Q: What is the target, and where does the binder sit on it?

A: It is a winged helix-turn-helix transcriptional regulator from a Chloroflexota bacterium. The modelled site is an arginine-rich helical surface with neighbouring loop and strand residues.

Q: Here is the target: MALPGPGGNGPGEAMAKNAADSPQPGGPPEARIAVGDLVVDRDRFRVTVAHDPAPLTYMEFEALYVIAEARGRVVAYDRIAEALWGGADDDYRARLAVLVSRIRSKLGPAAQHVQNVRQVGYRLAFVPA

And the starting minibinder, 63 residues long: SAATAARLISLFASGLDEDVEEAFELVKYLTVDDLKGFYELYKNDPEAGEILEAAIEMKKAQQ

A model of the two together, with the target as the first chain:
């Protein structure tokens, strides 16, 4: 019983890139978060950048979603670790940094929106040029 | 010490969980000052720099 569970759908569905834009009022709940051209869709367990899928692993998606659901506010490092691993053990800070580095690598041009607020945590917020 | 920095970054960047565990083992034998020196070498690499910052903060919290 190691997987974080509530509402976590696997990434096995090959869905259309624009499905998040099709439903209008009354569609999926607030589980979709957009920052610039980055869209994090919890219901479909999918991340897109400029409509192109970013192939995040389950844990990478969970980390990005935890950061994104604060809607631009900073999420403390230990709170992210708690959500991902059930606690903040001795090496969680560096593990989290490695996980975020992998996320950024997969987000390509949207990587800049995943911001480290030194000694506090991470946020997902639009970065103007 | 520069060779050690390159090894540490290579392990963290490998994408393999076993290599990340080796990196954490290596960090146990490094001081905060060692890691700060590594940070200076890699601060123009955003991914490596952030990981080294995190390792420094972790070491300081343990000491």
């Amino acid at each position: 019983m190691a997987l974080p569970g509530p509402g976590g759908n696997g990434p096995g569905e090959a869905m259309a890139k624009n499905a998040a834009d099709s439903p209008q009022p009354g569609g999926p709940p607030e589980a979709r978060i957009a920052v610039g051209d980055l869209v994090v869709d919890r219901d479909r367990f999918r991340v897109t950048v400029a409509h192109d899928p970013a192939p995040l692993t389950y844990m990478e998606f969970e980390a990005l979603y935890v950061i994104a659901e604060a809607r631009g506010r900073v999420v403390a490092y230990d709170r992210i670790a708690e959500a991902l691993w059930g606690g903040a053990d001795d090496d969680y800070r560096a593990r989290l940094a490695v996980l975020v580095s992998r996320i950024r690598s997969k987000l390509g041009p949207a990587a800049q929106h995943v911001q480290n607020v030194r000694q506090v945590g991470y946020r997902l917020a639009f970065v103007p040029a | 010490s520069a060779a050690t920095a390159a090894r540490l970054i290579s392990l963290f960047a490998s994408g393999l969980d076993e290599d990340v565990e080796e990196a954490f083992e290596l960090v146990k034998y490094l001081t905060v000052d060692d890691l700060k020196g590594f940070y200076e070498l890699y601060k123009n690499d955003p991914e490596a720099g952030e990981i080294l910052e995190a390792a420094i903060e972790m070491k300081k919290a343990q000491q």

What are the comparisons based on?

A: All structures and outcomes are computed, and none is confirmed by experiment. Each design makes swaps in the baseline, the best binder so far.

Q: If we make E21→A, do we lose affinity?

A: Yes, predicted affinity falls. The swap removes an acid from binder helix 2, but neither version is placed reliably on the target, so contacts cannot explain the drop. The start remains the baseline.

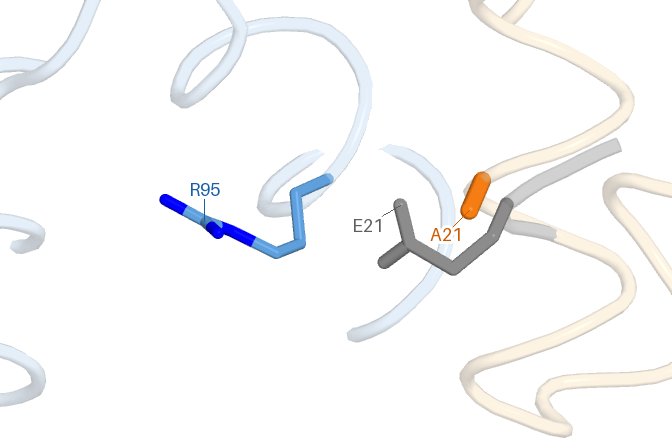
E21→A is shown near target R95, with the old side chain gray, the new one orange and target residues blue. These views use one predicted model apiece and draw its polar contacts as dashes; the discussion ignores those that don't recur across predictions.

Q: How should E47→D rank against the baseline?

A: Above it in predicted binding, so D47 is carried forward. The binder now takes a defined position, with D47 in helix 4 resting against target S101 and forming a salt bridge with R104. The shorter acid may hold its charge better placed for that arginine.

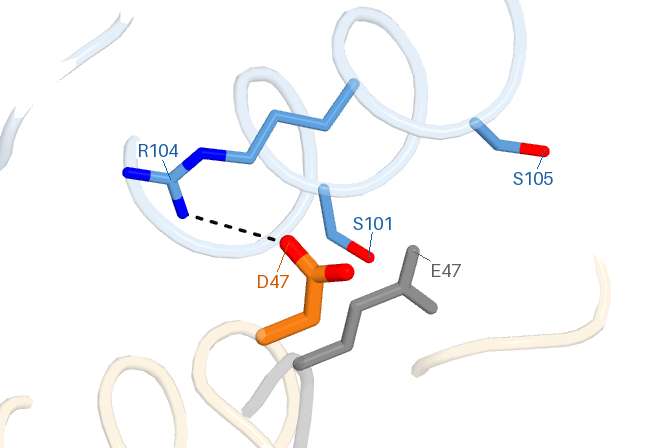
E47→D is shown with target S101, R104 and S105.

Q: Does E53→K improve recognition of the target?

A: No, predicted recognition worsens greatly. E53, in helix 4, lies against target R118 and pairs with its charge. With lysine the docking becomes uncertain, plausibly because attraction turns into repulsion.

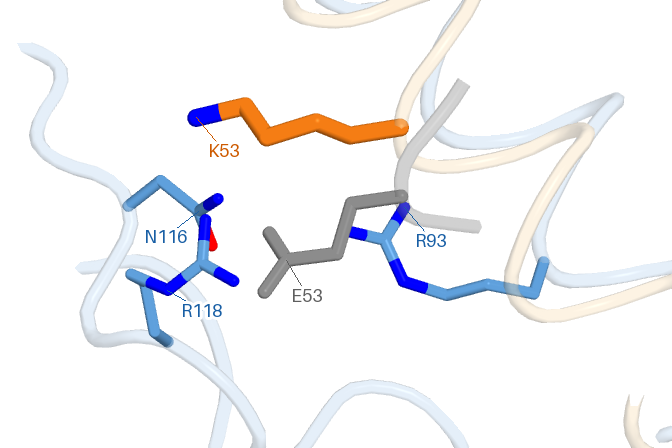
E53→K is shown with target R93, N116 and R118.

Q: What's the binding verdict on Y39→F?

A: Indifferent: no real change is predicted. Y39, in helix 3, only grazes target R118, and phenylalanine makes no lasting contact. The hydroxyl seems to matter little, and the baseline keeps Y39.

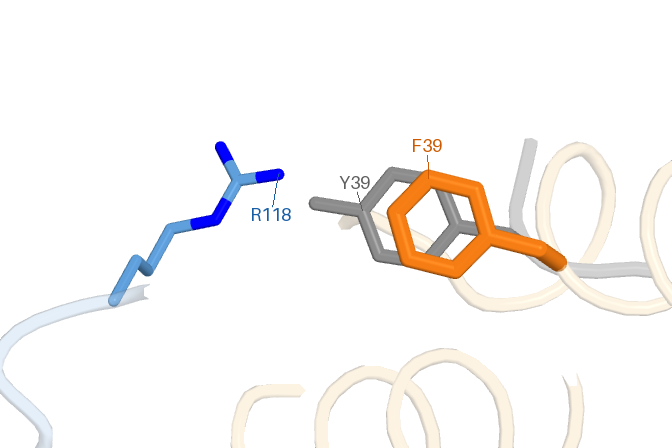
Y39→F is shown with target R118.

Q: Does A54→W push affinity up or down?

A: Far down, in the prediction. A54, in helix 4, fits against target R93 and A94. Tryptophan leaves no dependable binding arrangement, probably because its bulk prevents such a close approach.

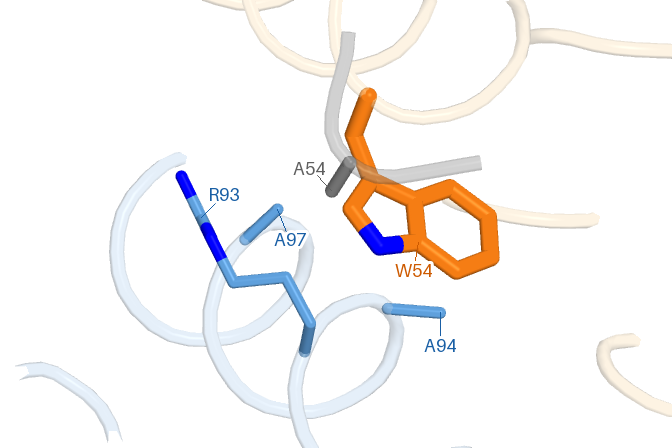
A54→W is shown with target R93, A94 and A97.

Q: Do we lose affinity with F12→W/A54→W?

A: Yes, expected affinity falls sharply. F12, in helix 1, normally rests on target V98, and A54 on R93 and A94, but this design finds no clear position. A54→W alone is already very damaging, so little can be concluded about W12.

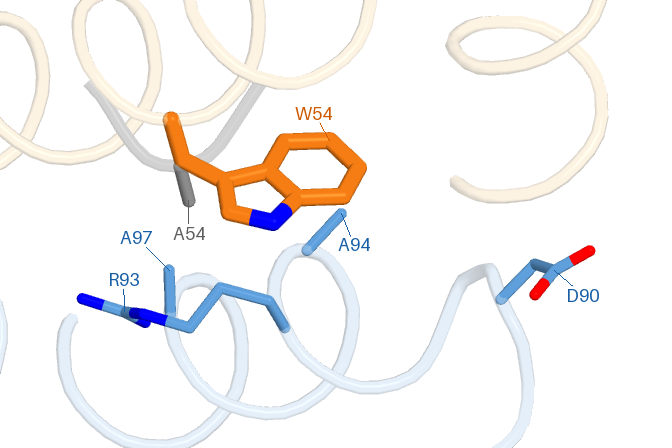
A54→W is shown with target D90, R93, A94 and A97.

Q: Where does A55→L rank against the baseline?

A: Far above it in modelled binding, and L55 joins D47 in the baseline. Alanine at this helix 4 position has no consistent target contact, whereas leucine reaches target A94. The longer hydrophobic side chain probably fills spare room and buries more nonpolar surface.

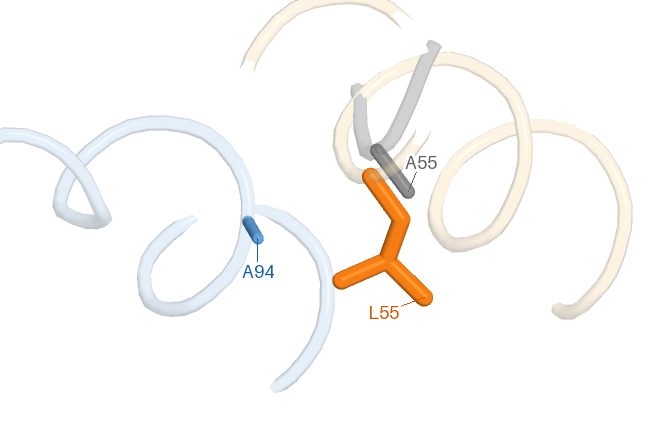
A55→L is shown with target A94.

Q: Does F24→K confer better recognition?

A: No, predicted recognition is much worse. F24, in helix 2, covers target A94 and R95, and with lysine the placement becomes unreliable. Losing the aromatic surface and putting a positive charge beside an arginine could both contribute.

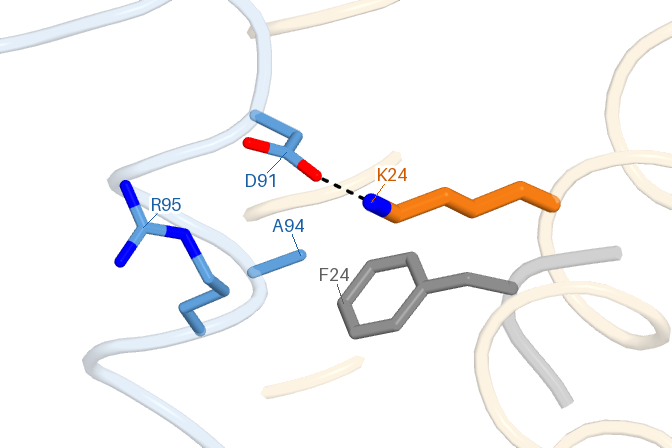
F24→K is shown with target D91, A94 and R95.

Q: What's the verdict on E50→S/Q62→R?

A: Unfavorable: weaker predicted binding. In helix 4, E50 forms a salt bridge with target R104, lies against N116 and hydrogen-bonds to Y122; serine offers just a hydrogen bond to N116. Further along, R62 turns a faint contact with target D90 into a salt bridge. The loss may outweigh that gain, though neither swap is isolated.

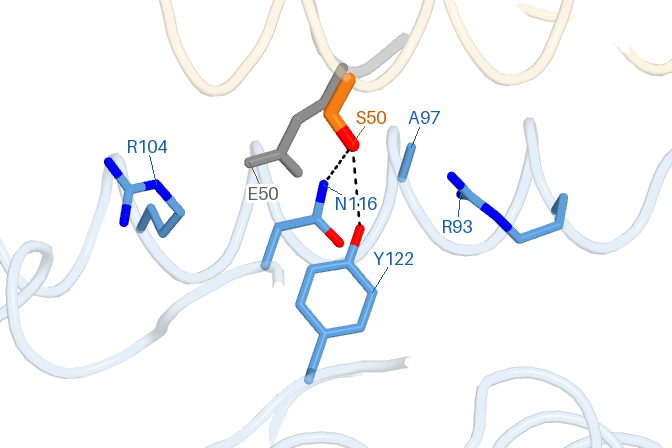
E50→S is shown with target residues including R104, N116 and Y122.

Q: Which way does E57→V move affinity?

A: Up, by a large predicted margin, so V57 enters the baseline. E57, in helix 4, only brushes target R93, and valine lightly touches R93 and Q119, which hardly explains the gain. Binder E53, however, acquires a salt bridge with target R93, so the benefit may be indirect.

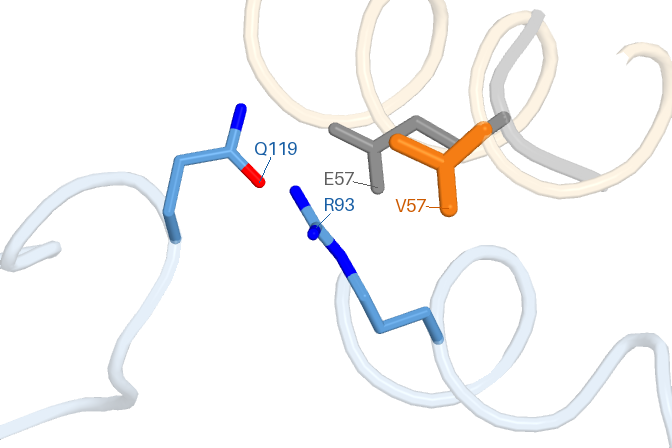
E57→V is shown with target R93 and Q119.

Q: If we make V20→E/F24→L, do we lose affinity?

A: Yes, computed affinity drops steeply, and the docking is no longer clear. In helix 2, V20 skims target R95, V98 and R102, while F24 lies across D91, A94 and R95. A charge beside nonpolar V98 or the loss of the ring could be responsible.

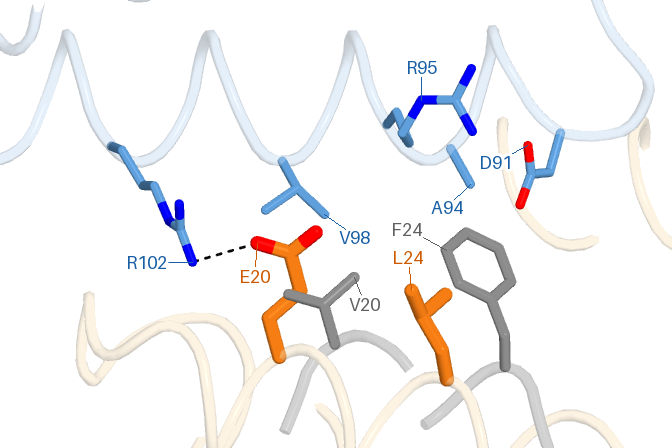
V20→E/F24→L is shown with target D91, A94, R95, V98 and R102.

Q: How does E53→K rank against the present baseline?

A: Far below it in predicted binding. E53 has salt bridges with target R93 and R118 and a hydrogen bond to Q119; lysine instead puts a positive charge near R118. Binder V20 gains packing against target V98, and binder E50 pairs with target R93, apparently without making up the loss.

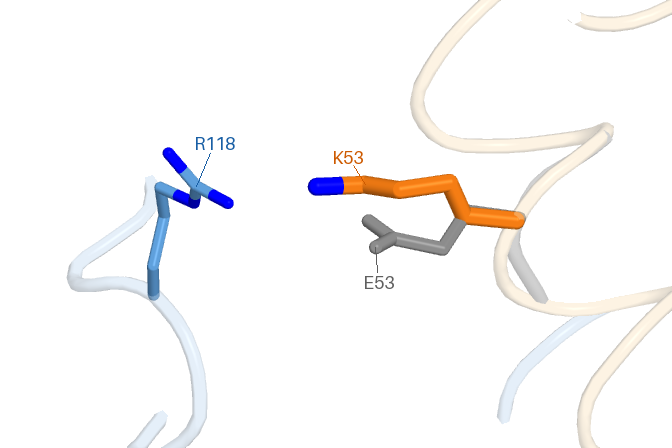
E53→K is shown with target R118, the old binder laid onto the new pose.

Q: Does L16→K improve recognition?

A: No, predicted recognition is essentially unaffected. Either side chain in this binder loop only just reaches target R102, perhaps too loosely for charge to matter. L16 stays.

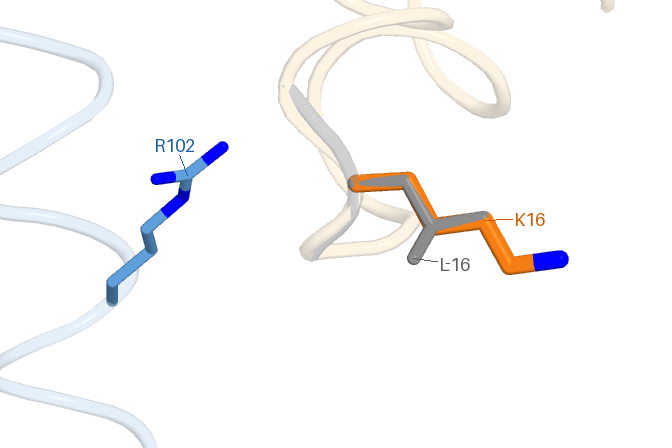
L16→K is shown with target R102.

Q: What's the binding verdict on E21→Y/E53→N?

A: Unfavorable: far weaker predicted binding, with no trustworthy placement. The swaps remove the acids that pair binder E21 with target R95, and binder E53 with target R93 and R118. Lost charge pairing is a likely cause, but each swap's share is unknown.

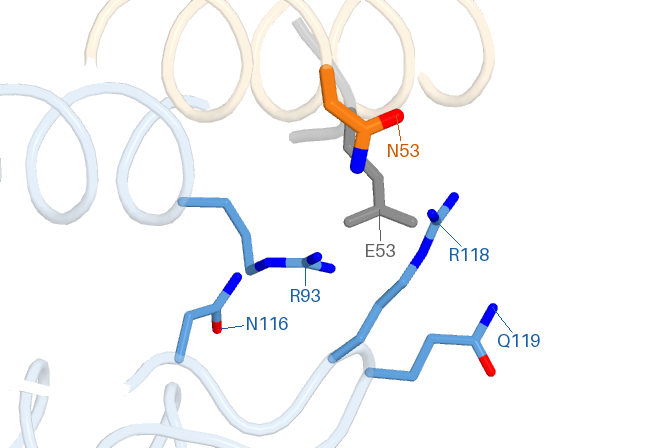
E53→N is shown with target R93, N116, R118 and Q119.

Q: Does A13→K/P46→I send affinity up or down?

A: Up, according to the prediction, and both swaps are carried forward. K13, in helix 1, grazes target S101, where alanine has no stable contact. I46, in helix 4, brushes target R104 much as proline does. Binder E50 also gains packing against target Y122, suggesting a subtle adjustment that cannot be credited to either swap alone.

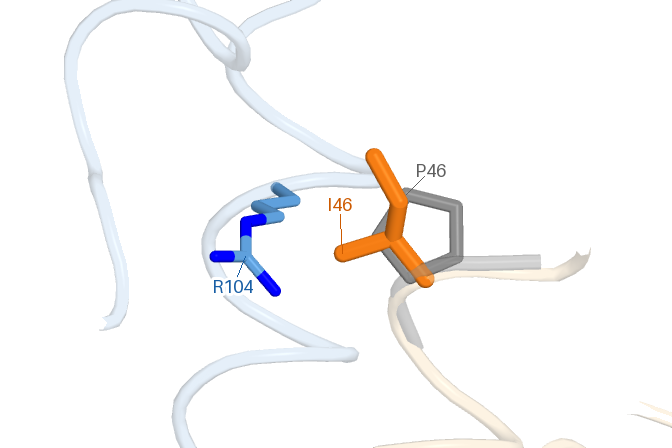
P46→I is shown with target R104.

Q: Does A6→K cost us affinity?

A: No, predicted affinity is about the same. Neither residue at this helix 1 position keeps in contact with the target, which probably explains the tolerance. The baseline retains A6.

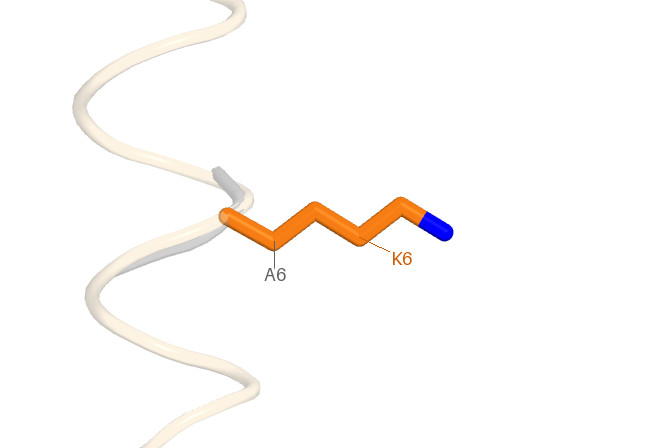
A6→K is shown with no target residue close enough to draw.

Q: How should E53→K/A54→L be ranked?

A: Far below the baseline in expected binding. L54 still meets target R93 and A94, but K53 trades the bonds to R118 and Q119 for a like charge near R118. Binder F24 also loses contact with target D91, and binder E50 loses its bridge to target R104 and its packing against N116. Since E53→K is harmful alone, leucine's effect is unclear.

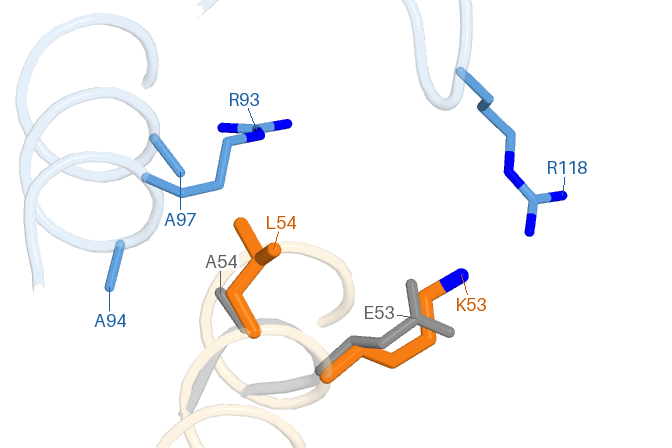
E53→K/A54→L is shown with target R93, A94, A97 and R118, the old binder laid onto the new pose.

Q: Does E53→K by itself improve recognition on this baseline?

A: No, modelled recognition is again far worse. Lysine sits near target R118, and packing is lost between binder F24 and target D91, binder E50 and target Y122, and binder M58 and target D90. Local repulsion seems to disturb the wider interface.

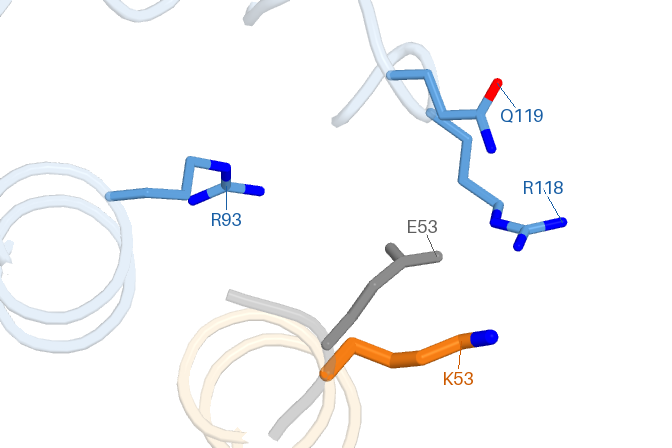
E53→K is shown with target R93, R118 and Q119.

Q: What's the verdict on F12→W/E50→Y?

A: Unfavorable: much weaker predicted binding. W12 still rests on target V98. Y50 stays against target N116 but lacks the salt bridge to R104 and the contacts with Y122, while binder F24 parts from target D91. Losing the acid is a plausible cause, though the larger W12 may contribute.

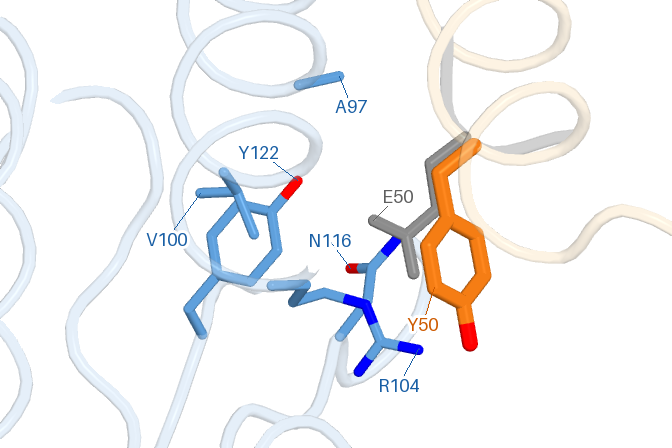
E50→Y is shown with target residues including R104, N116 and Y122.

Q: Which design comes out best overall?

A: The one carrying A13→K/P46→I/E47→D/A55→L/E57→V. Its predicted binding is far better than the start's, and its interface is modelled with confidence.

Its sequence is: SAATAARLISLFKSGLDEDVEEAFELVKYLTVDDLKGFYELYKNDIDAGEILEALIVMKKAQQ

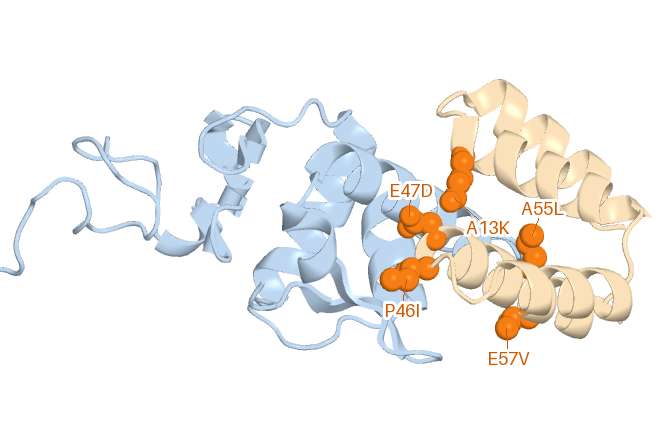
The whole complex is shown with the target pale blue, the binder pale orange and side chains that differ from the start as orange spheres.

Q: What does this target want from a binder?

A: The predictions favor acids facing the target's arginines, around a close-fitting hydrophobic centre. Binder helix 4 carries most of the interface: D47 and E50 pair with target R104, E50 also engages target N116 and Y122, and E53 meets target R118 and Q119. From helix 2, D17 and E21 pair with target R102 and R95, respectively. Placement matters as well as charge, since aspartate is preferred to glutamate at 47, and valine to a loosely engaged glutamate at 57.

In the centre, binder F12, F24, I51, A54 and L55 cover the target helix around A94, A97 and V98, while binder M58 and Q62 reach the target's D90 loop. The models favor an aromatic ring at 24, a small residue at 54 and the longer leucine at 55. They disfavor lysine at 24 or 53, tryptophan at 54 and, on the evidence of combined swaps only, giving up the acid at 50.